Stepwise mutation of a minibinder against the bacterial killer suppression protein HigA

The target, HigA, has the sequence MEIDFLIAKDKVFFEDFKQVTKTCGPENSKKLKNRLDDLDAAQSMEDMRKLPGHWEELKNKRAGQFSARLHGGMRLIVMPQKHPPPTKPDGGLDWSAIDSIYIVEMVDYHD

The starting design, a 73-residue minibinder, has the sequence MKKFILNIIDKETNEVVGKIEIDVPEGYSDEKQKEFLKKQMAMIGVKDEDITFDGKKYTAPLNDLYNVIVEEV

The site on HigA consists largely of loops (L6 and I7, K61 to Q65, Q81, and H83 to P85), together with helical A8 and K9 and the strand residues M79 and Y102. The binder's second strand runs along it, with backbone hydrogen bonds from V17, K19 and D23 to target A8, Y102 and H83, respectively. The binder's first helix also lies against the site, and its I8, V17 and Y66 gather around target I7.

All structures and binding changes described here are computational predictions, unconfirmed by measurement. Each step mutates the best design so far, the incumbent, which is replaced only by a variant that ranks above it.

Step 1 makes I20E+F36E in the binder. I20, on the second strand, rests against target L6, M79 and H83, while F36, on the first helix, meets target P84. Applied to the incumbent, the pair is predicted to disfavor binding strongly. The variant has no reliable placement on HigA. Charges probably suit these largely nonpolar contacts poorly, although neither mutation can be blamed individually.

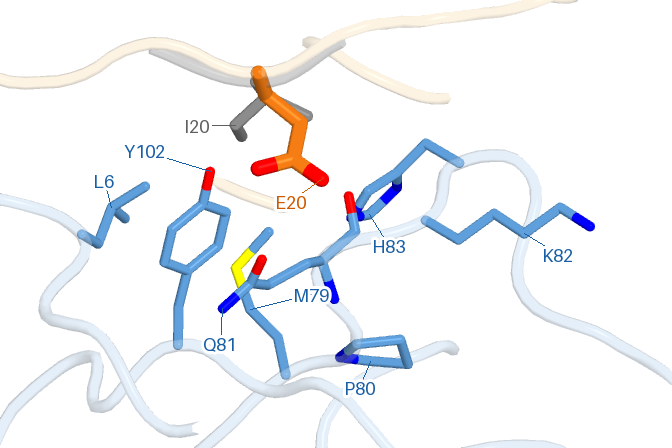
I20E laid onto the earlier pose near target L6, M79 and H83, with the old side chain gray, the new one orange and target residues blue. These views use one predicted model apiece and draw its polar contacts as dashes; the discussion ignores those that don't recur across predictions.

Step 2 makes F36Y+D48E. Binder F36 lies against target P84, and D48, in a loop, has no persistent target contact. With these mutations, the binder is expected to bind more tightly, and both are carried forward. Y36 only grazes target H83 and P84, and E48 stays out of contact. Tyrosine preserves an aromatic ring beside the proline, but the contacts neither explain the gain nor assign it to one mutation.

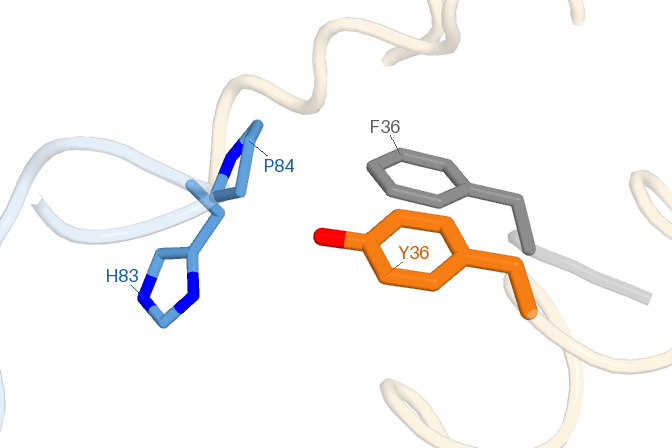
F36Y beside target H83 and P84.

Step 3 makes I22T on the binder's second strand, where the isoleucine just brushes target H83. The computed verdict is that binding is greatly worsened. No dependable bound structure emerges. So slight a contact hardly explains the loss, which suggests that I22 supports the binder's own packing in a way that the smaller, polar threonine cannot.

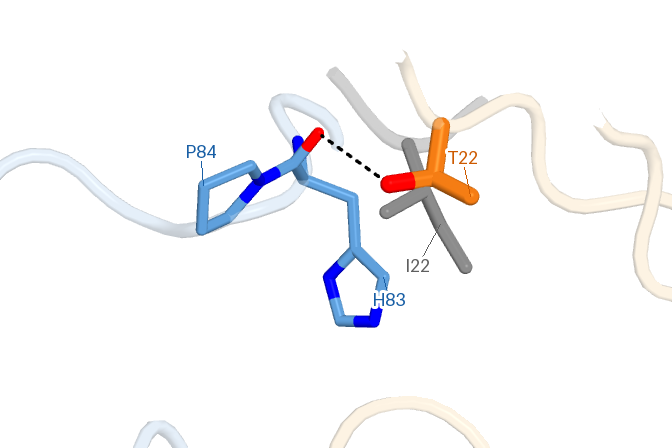
I22T near target H83 and P84.

Step 4 makes P25D at a binder loop position with no lasting target contact. The mutant is predicted to bind more avidly than the incumbent and takes its place. D25 does not engage the target either. Altered loop flexibility or charge could be responsible, but the contacts offer no explanation.

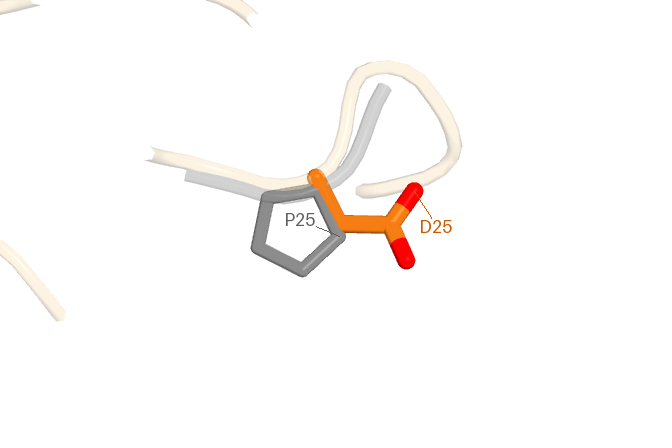
P25D, with no target residue close enough to be drawn.

Step 5 makes I8L on the binder's first strand, where I8 sits against target L6 and I7. Applied to the incumbent, it strongly disfavors modelled binding. L8 reaches the same residues, but binder Y66 loses a contact with target K9 that the incumbent has by now acquired. Since the side chains are isomers, shape is the likely cause: β-branched isoleucine suits a strand and may position its neighbors better.

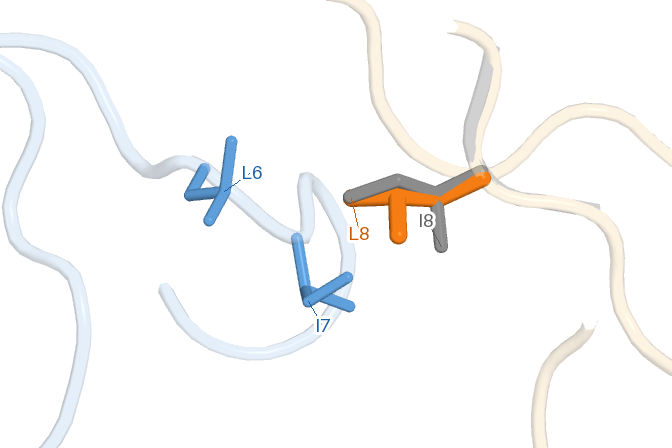
I8L beside target L6 and I7.

Step 6 makes M43S on the binder's first helix. In the incumbent, M43 lies among target R62, G64, Q65, M79 and H83, and its backbone hydrogen-bonds to that Q65. With M43S, the binder is expected to bind much less tightly. Only the backbone bond survives, presumably because serine is too short to fill the space between the target's loops.

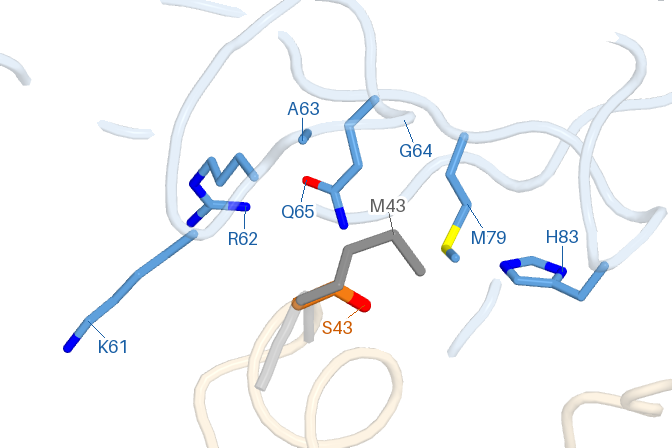
M43S among target K61 to Q65, M79 and H83.

Step 7 makes E21D on the second strand, where binder E21 skims target Q81 and H83. The predicted verdict is that binding holds about steady, so the incumbent stays. D21 touches the same residues just as lightly, suggesting that the length of this acidic side chain matters little.

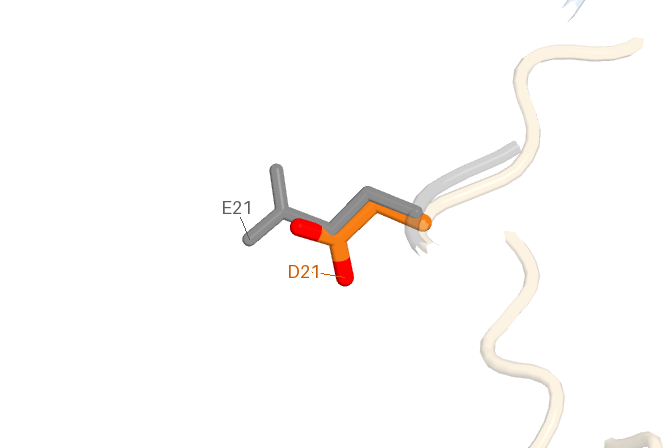
E21D, with no target residue near enough to be drawn.

Step 8 makes I22R, replacing the binder isoleucine at the fringe of target H83. The mutant is predicted to bind far less avidly than the incumbent. It cannot be placed on the target with confidence. A long, charged side chain is probably a poor substitute for compact hydrophobic packing.

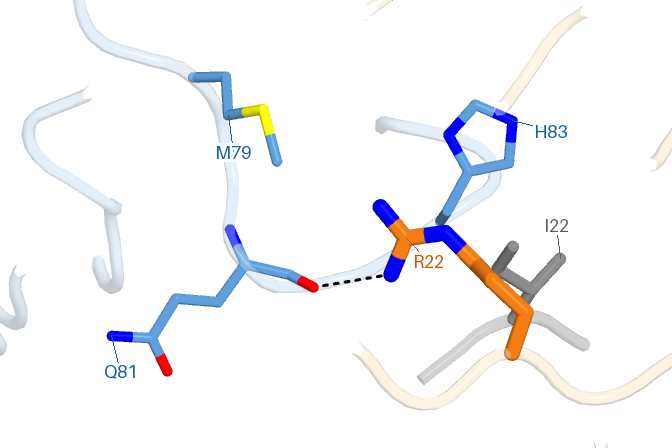
I22R near target M79, Q81 and H83.

Step 9 makes I22V, shortening the same residue, with its faint contact to target H83, by one carbon. Applied to the incumbent, it is predicted to disfavor binding. V22 actually packs more clearly against target H83, so that contact does not explain the decline. Valine keeps the branching and nonpolar character of isoleucine, which may be why it costs less than threonine or arginine.

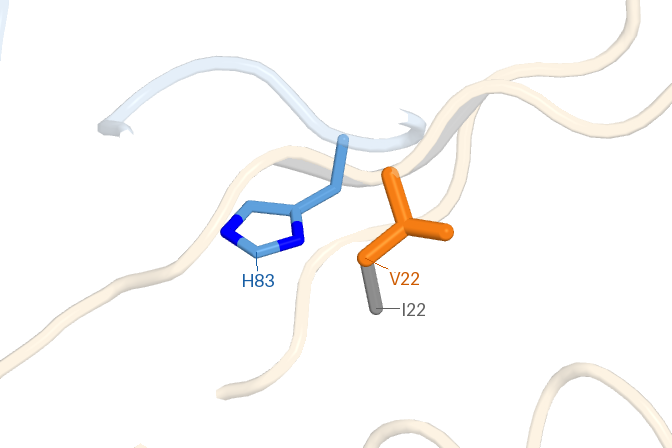
I22V beside target H83.

Step 10 makes M43I, where the binder's methionine spans target R62, G64, Q65, M79 and H83. With this mutation, the binder is expected to bind far less tightly. I43 retains only the packing and backbone hydrogen bond with target Q65. Hydrophobicity alone seems insufficient, since the shorter, branched side chain lacks methionine's reach.

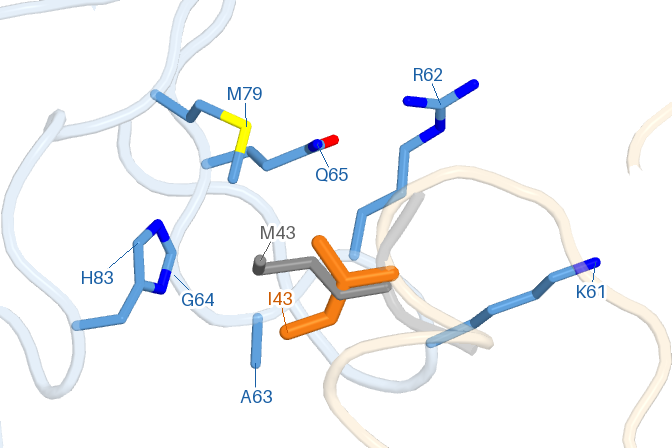
M43I among target K61 to Q65, M79 and H83.

Step 11 makes I22T again, now in a binder carrying D25, where I22 still only brushes target H83. The computed verdict is that binding is sharply worsened. Once more no trustworthy pose results, so the loop mutation apparently does not relieve the need for a nonpolar residue here.

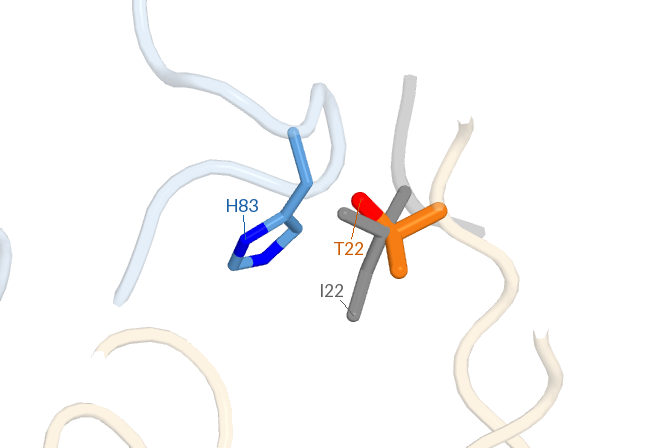
I22T beside target H83.

Step 12 makes M43W at the binder position that bridges the target's R62 to Q65 loop, M79 and H83. The mutant is predicted to bind much less avidly than the incumbent. Its bound arrangement is uncertain. The rigid indole is probably too bulky, and together with serine and isoleucine it points to a space suited to a long, slender, flexible chain.

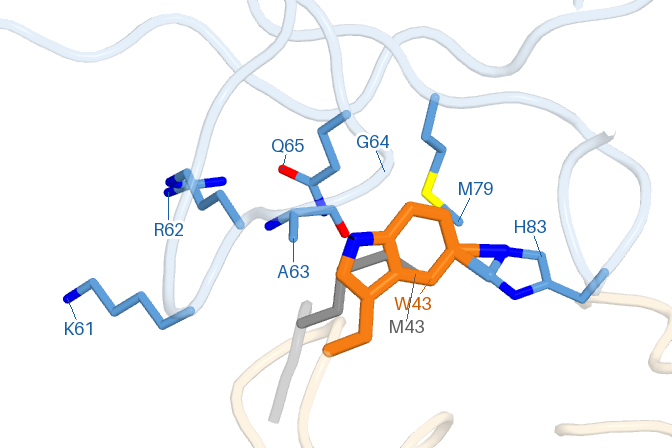
M43W with target K61 to Q65, M79 and H83.

Step 13 makes Y36I, where the binder's tyrosine lightly touches target H83 and P84. Applied to the incumbent, it disfavors binding in the prediction. I36 grazes only target P84. Binder I22 gains packing and binder Q40 a hydrogen bond with target H83, while binder Y66 loses its packing against target K9. An aromatic ring may seat the helix better beside the proline, and the added contacts evidently do not compensate.

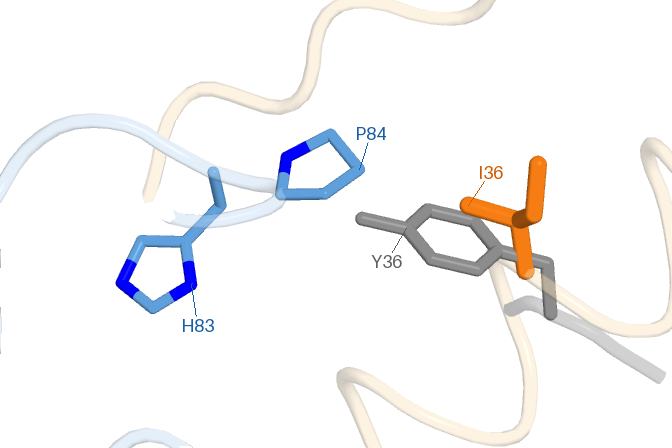
Y36I beside target H83 and P84.

Step 14 makes D23S+I44A. Binder D23 pairs backbone to backbone with target H83, and I44, on the first helix, leans on target M79. With both mutations, the binder is expected to bind much less tightly. S23 keeps the backbone bond and binder Q40 gains a hydrogen bond to target H83, but neither A44 nor M43 now packs against target M79. Uncovering that methionine is the likelier cause, though the mutations are not tested separately.

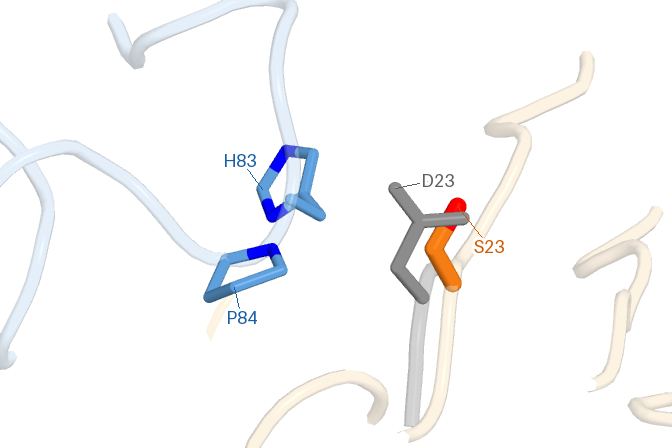
D23S near target H83 and P84.

Step 15 makes Q40V on the first helix, where the binder's glutamine is in marginal contact with target H83. The computed verdict is that binding is improved, and this variant becomes the incumbent. V40 has no consistent target contact, so the benefit seems indirect, perhaps through firmer nonpolar packing within the binder.

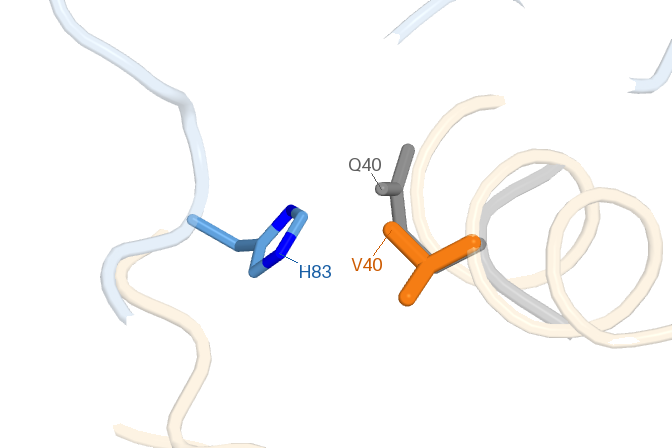
Q40V near target H83.

Step 16 makes I44M, replacing the binder isoleucine that rests on target M79. The mutant is predicted to bind less avidly than the incumbent. M44 reaches target L6 as well as M79, but binder Y66 no longer packs against target K9. The longer chain may shift the binder slightly, trading contact in one place for contact in another.

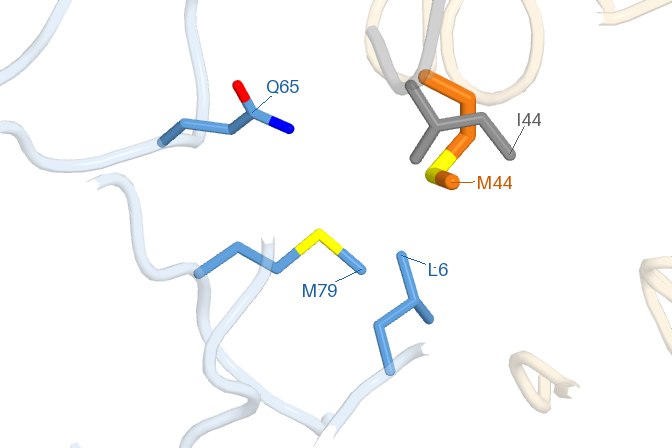
I44M with target L6, Q65 and M79.

Step 17 makes I22Y, where binder I22 remains at the edge of target H83. Applied to the incumbent, it is predicted to disfavor binding heavily. Y22 settles against target H83, while binder Y36 loses its packing with target P84. The large ring may crowd the space between strand and helix, consistent with a position that needs isoleucine's size as well as its chemistry.

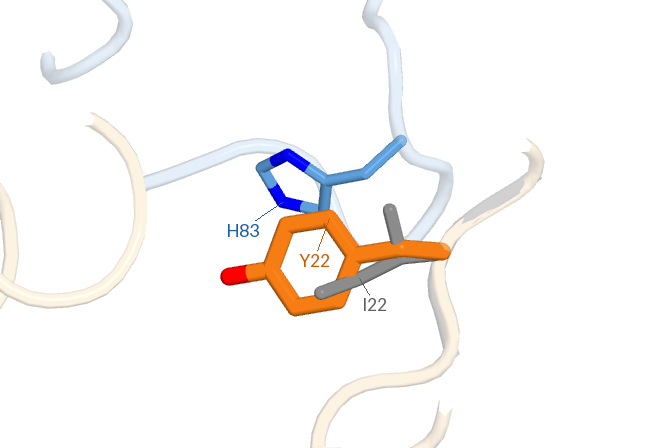
I22Y beside target H83.

Step 18 makes A42S on the first helix, where binder A42 just reaches target K61. With A42S, the binder is expected to bind about as tightly, and the mutation is not retained. S42 keeps the same glancing contact, and binder I44 gains packing with target L6. This peripheral position seems to accept either small residue.

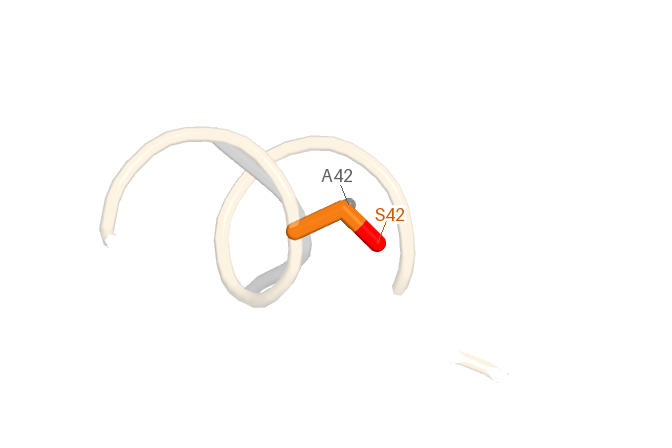
A42S, with no target residue close enough to be shown.

Step 19 makes K19I on the second strand, where the backbone of binder K19 hydrogen-bonds to target Y102. The mutant is predicted to bind much as the incumbent does and is not adopted. I19 preserves the bond, which runs through the main chain and probably depends little on the side chain.

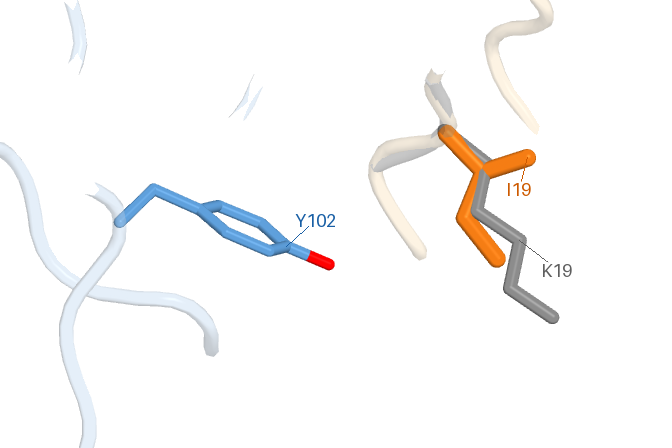
K19I beside target Y102.

The best design overall carries P25D+F36Y+Q40V+D48E and is predicted to bind far better than the start, with a confidently modelled interface. Its sequence is MKKFILNIIDKETNEVVGKIEIDVDEGYSDEKQKEYLKKVMAMIGVKEEDITFDGKKYTAPLNDLYNVIVEEV

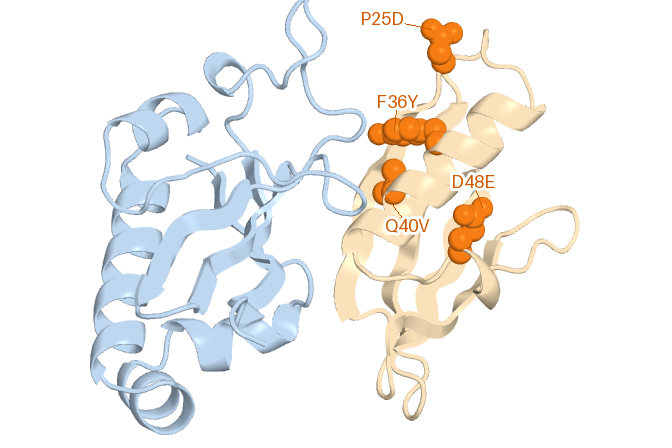
The whole final complex, with HigA pale blue, the binder pale orange and the side chains that differ from the start as orange spheres.

The predictions favor a binder that lays a strand along HigA through the backbones of V17, K19 and D23 and covers the neighboring nonpolar surface with closely fitted side chains. Binder position 43 prefers a long, flexible methionine reaching from the target's Q65 loop to M79 and H83. Isoleucine is favored at position 8, against target L6 and I7, at 44, against target M79, and at 22 despite its slight contact. A hydrophobic residue at 20 and an aromatic one at 36 also appear preferable, although that evidence rests wholly or partly on paired mutations. In the final model, target K9 forms a salt bridge with binder D10 and both packs and hydrogen-bonds with binder Y66, and loss of that packing accompanies several predicted declines.

The predictions disfavor changing the size or branching of these fitted residues, or making them polar or charged, even when a new contact appears. Binder positions 19, 21 and 42 tolerate the substitutions tried. The predicted gains come from positions with little or no direct target contact, which argues for preserving the central packing and varying its surroundings.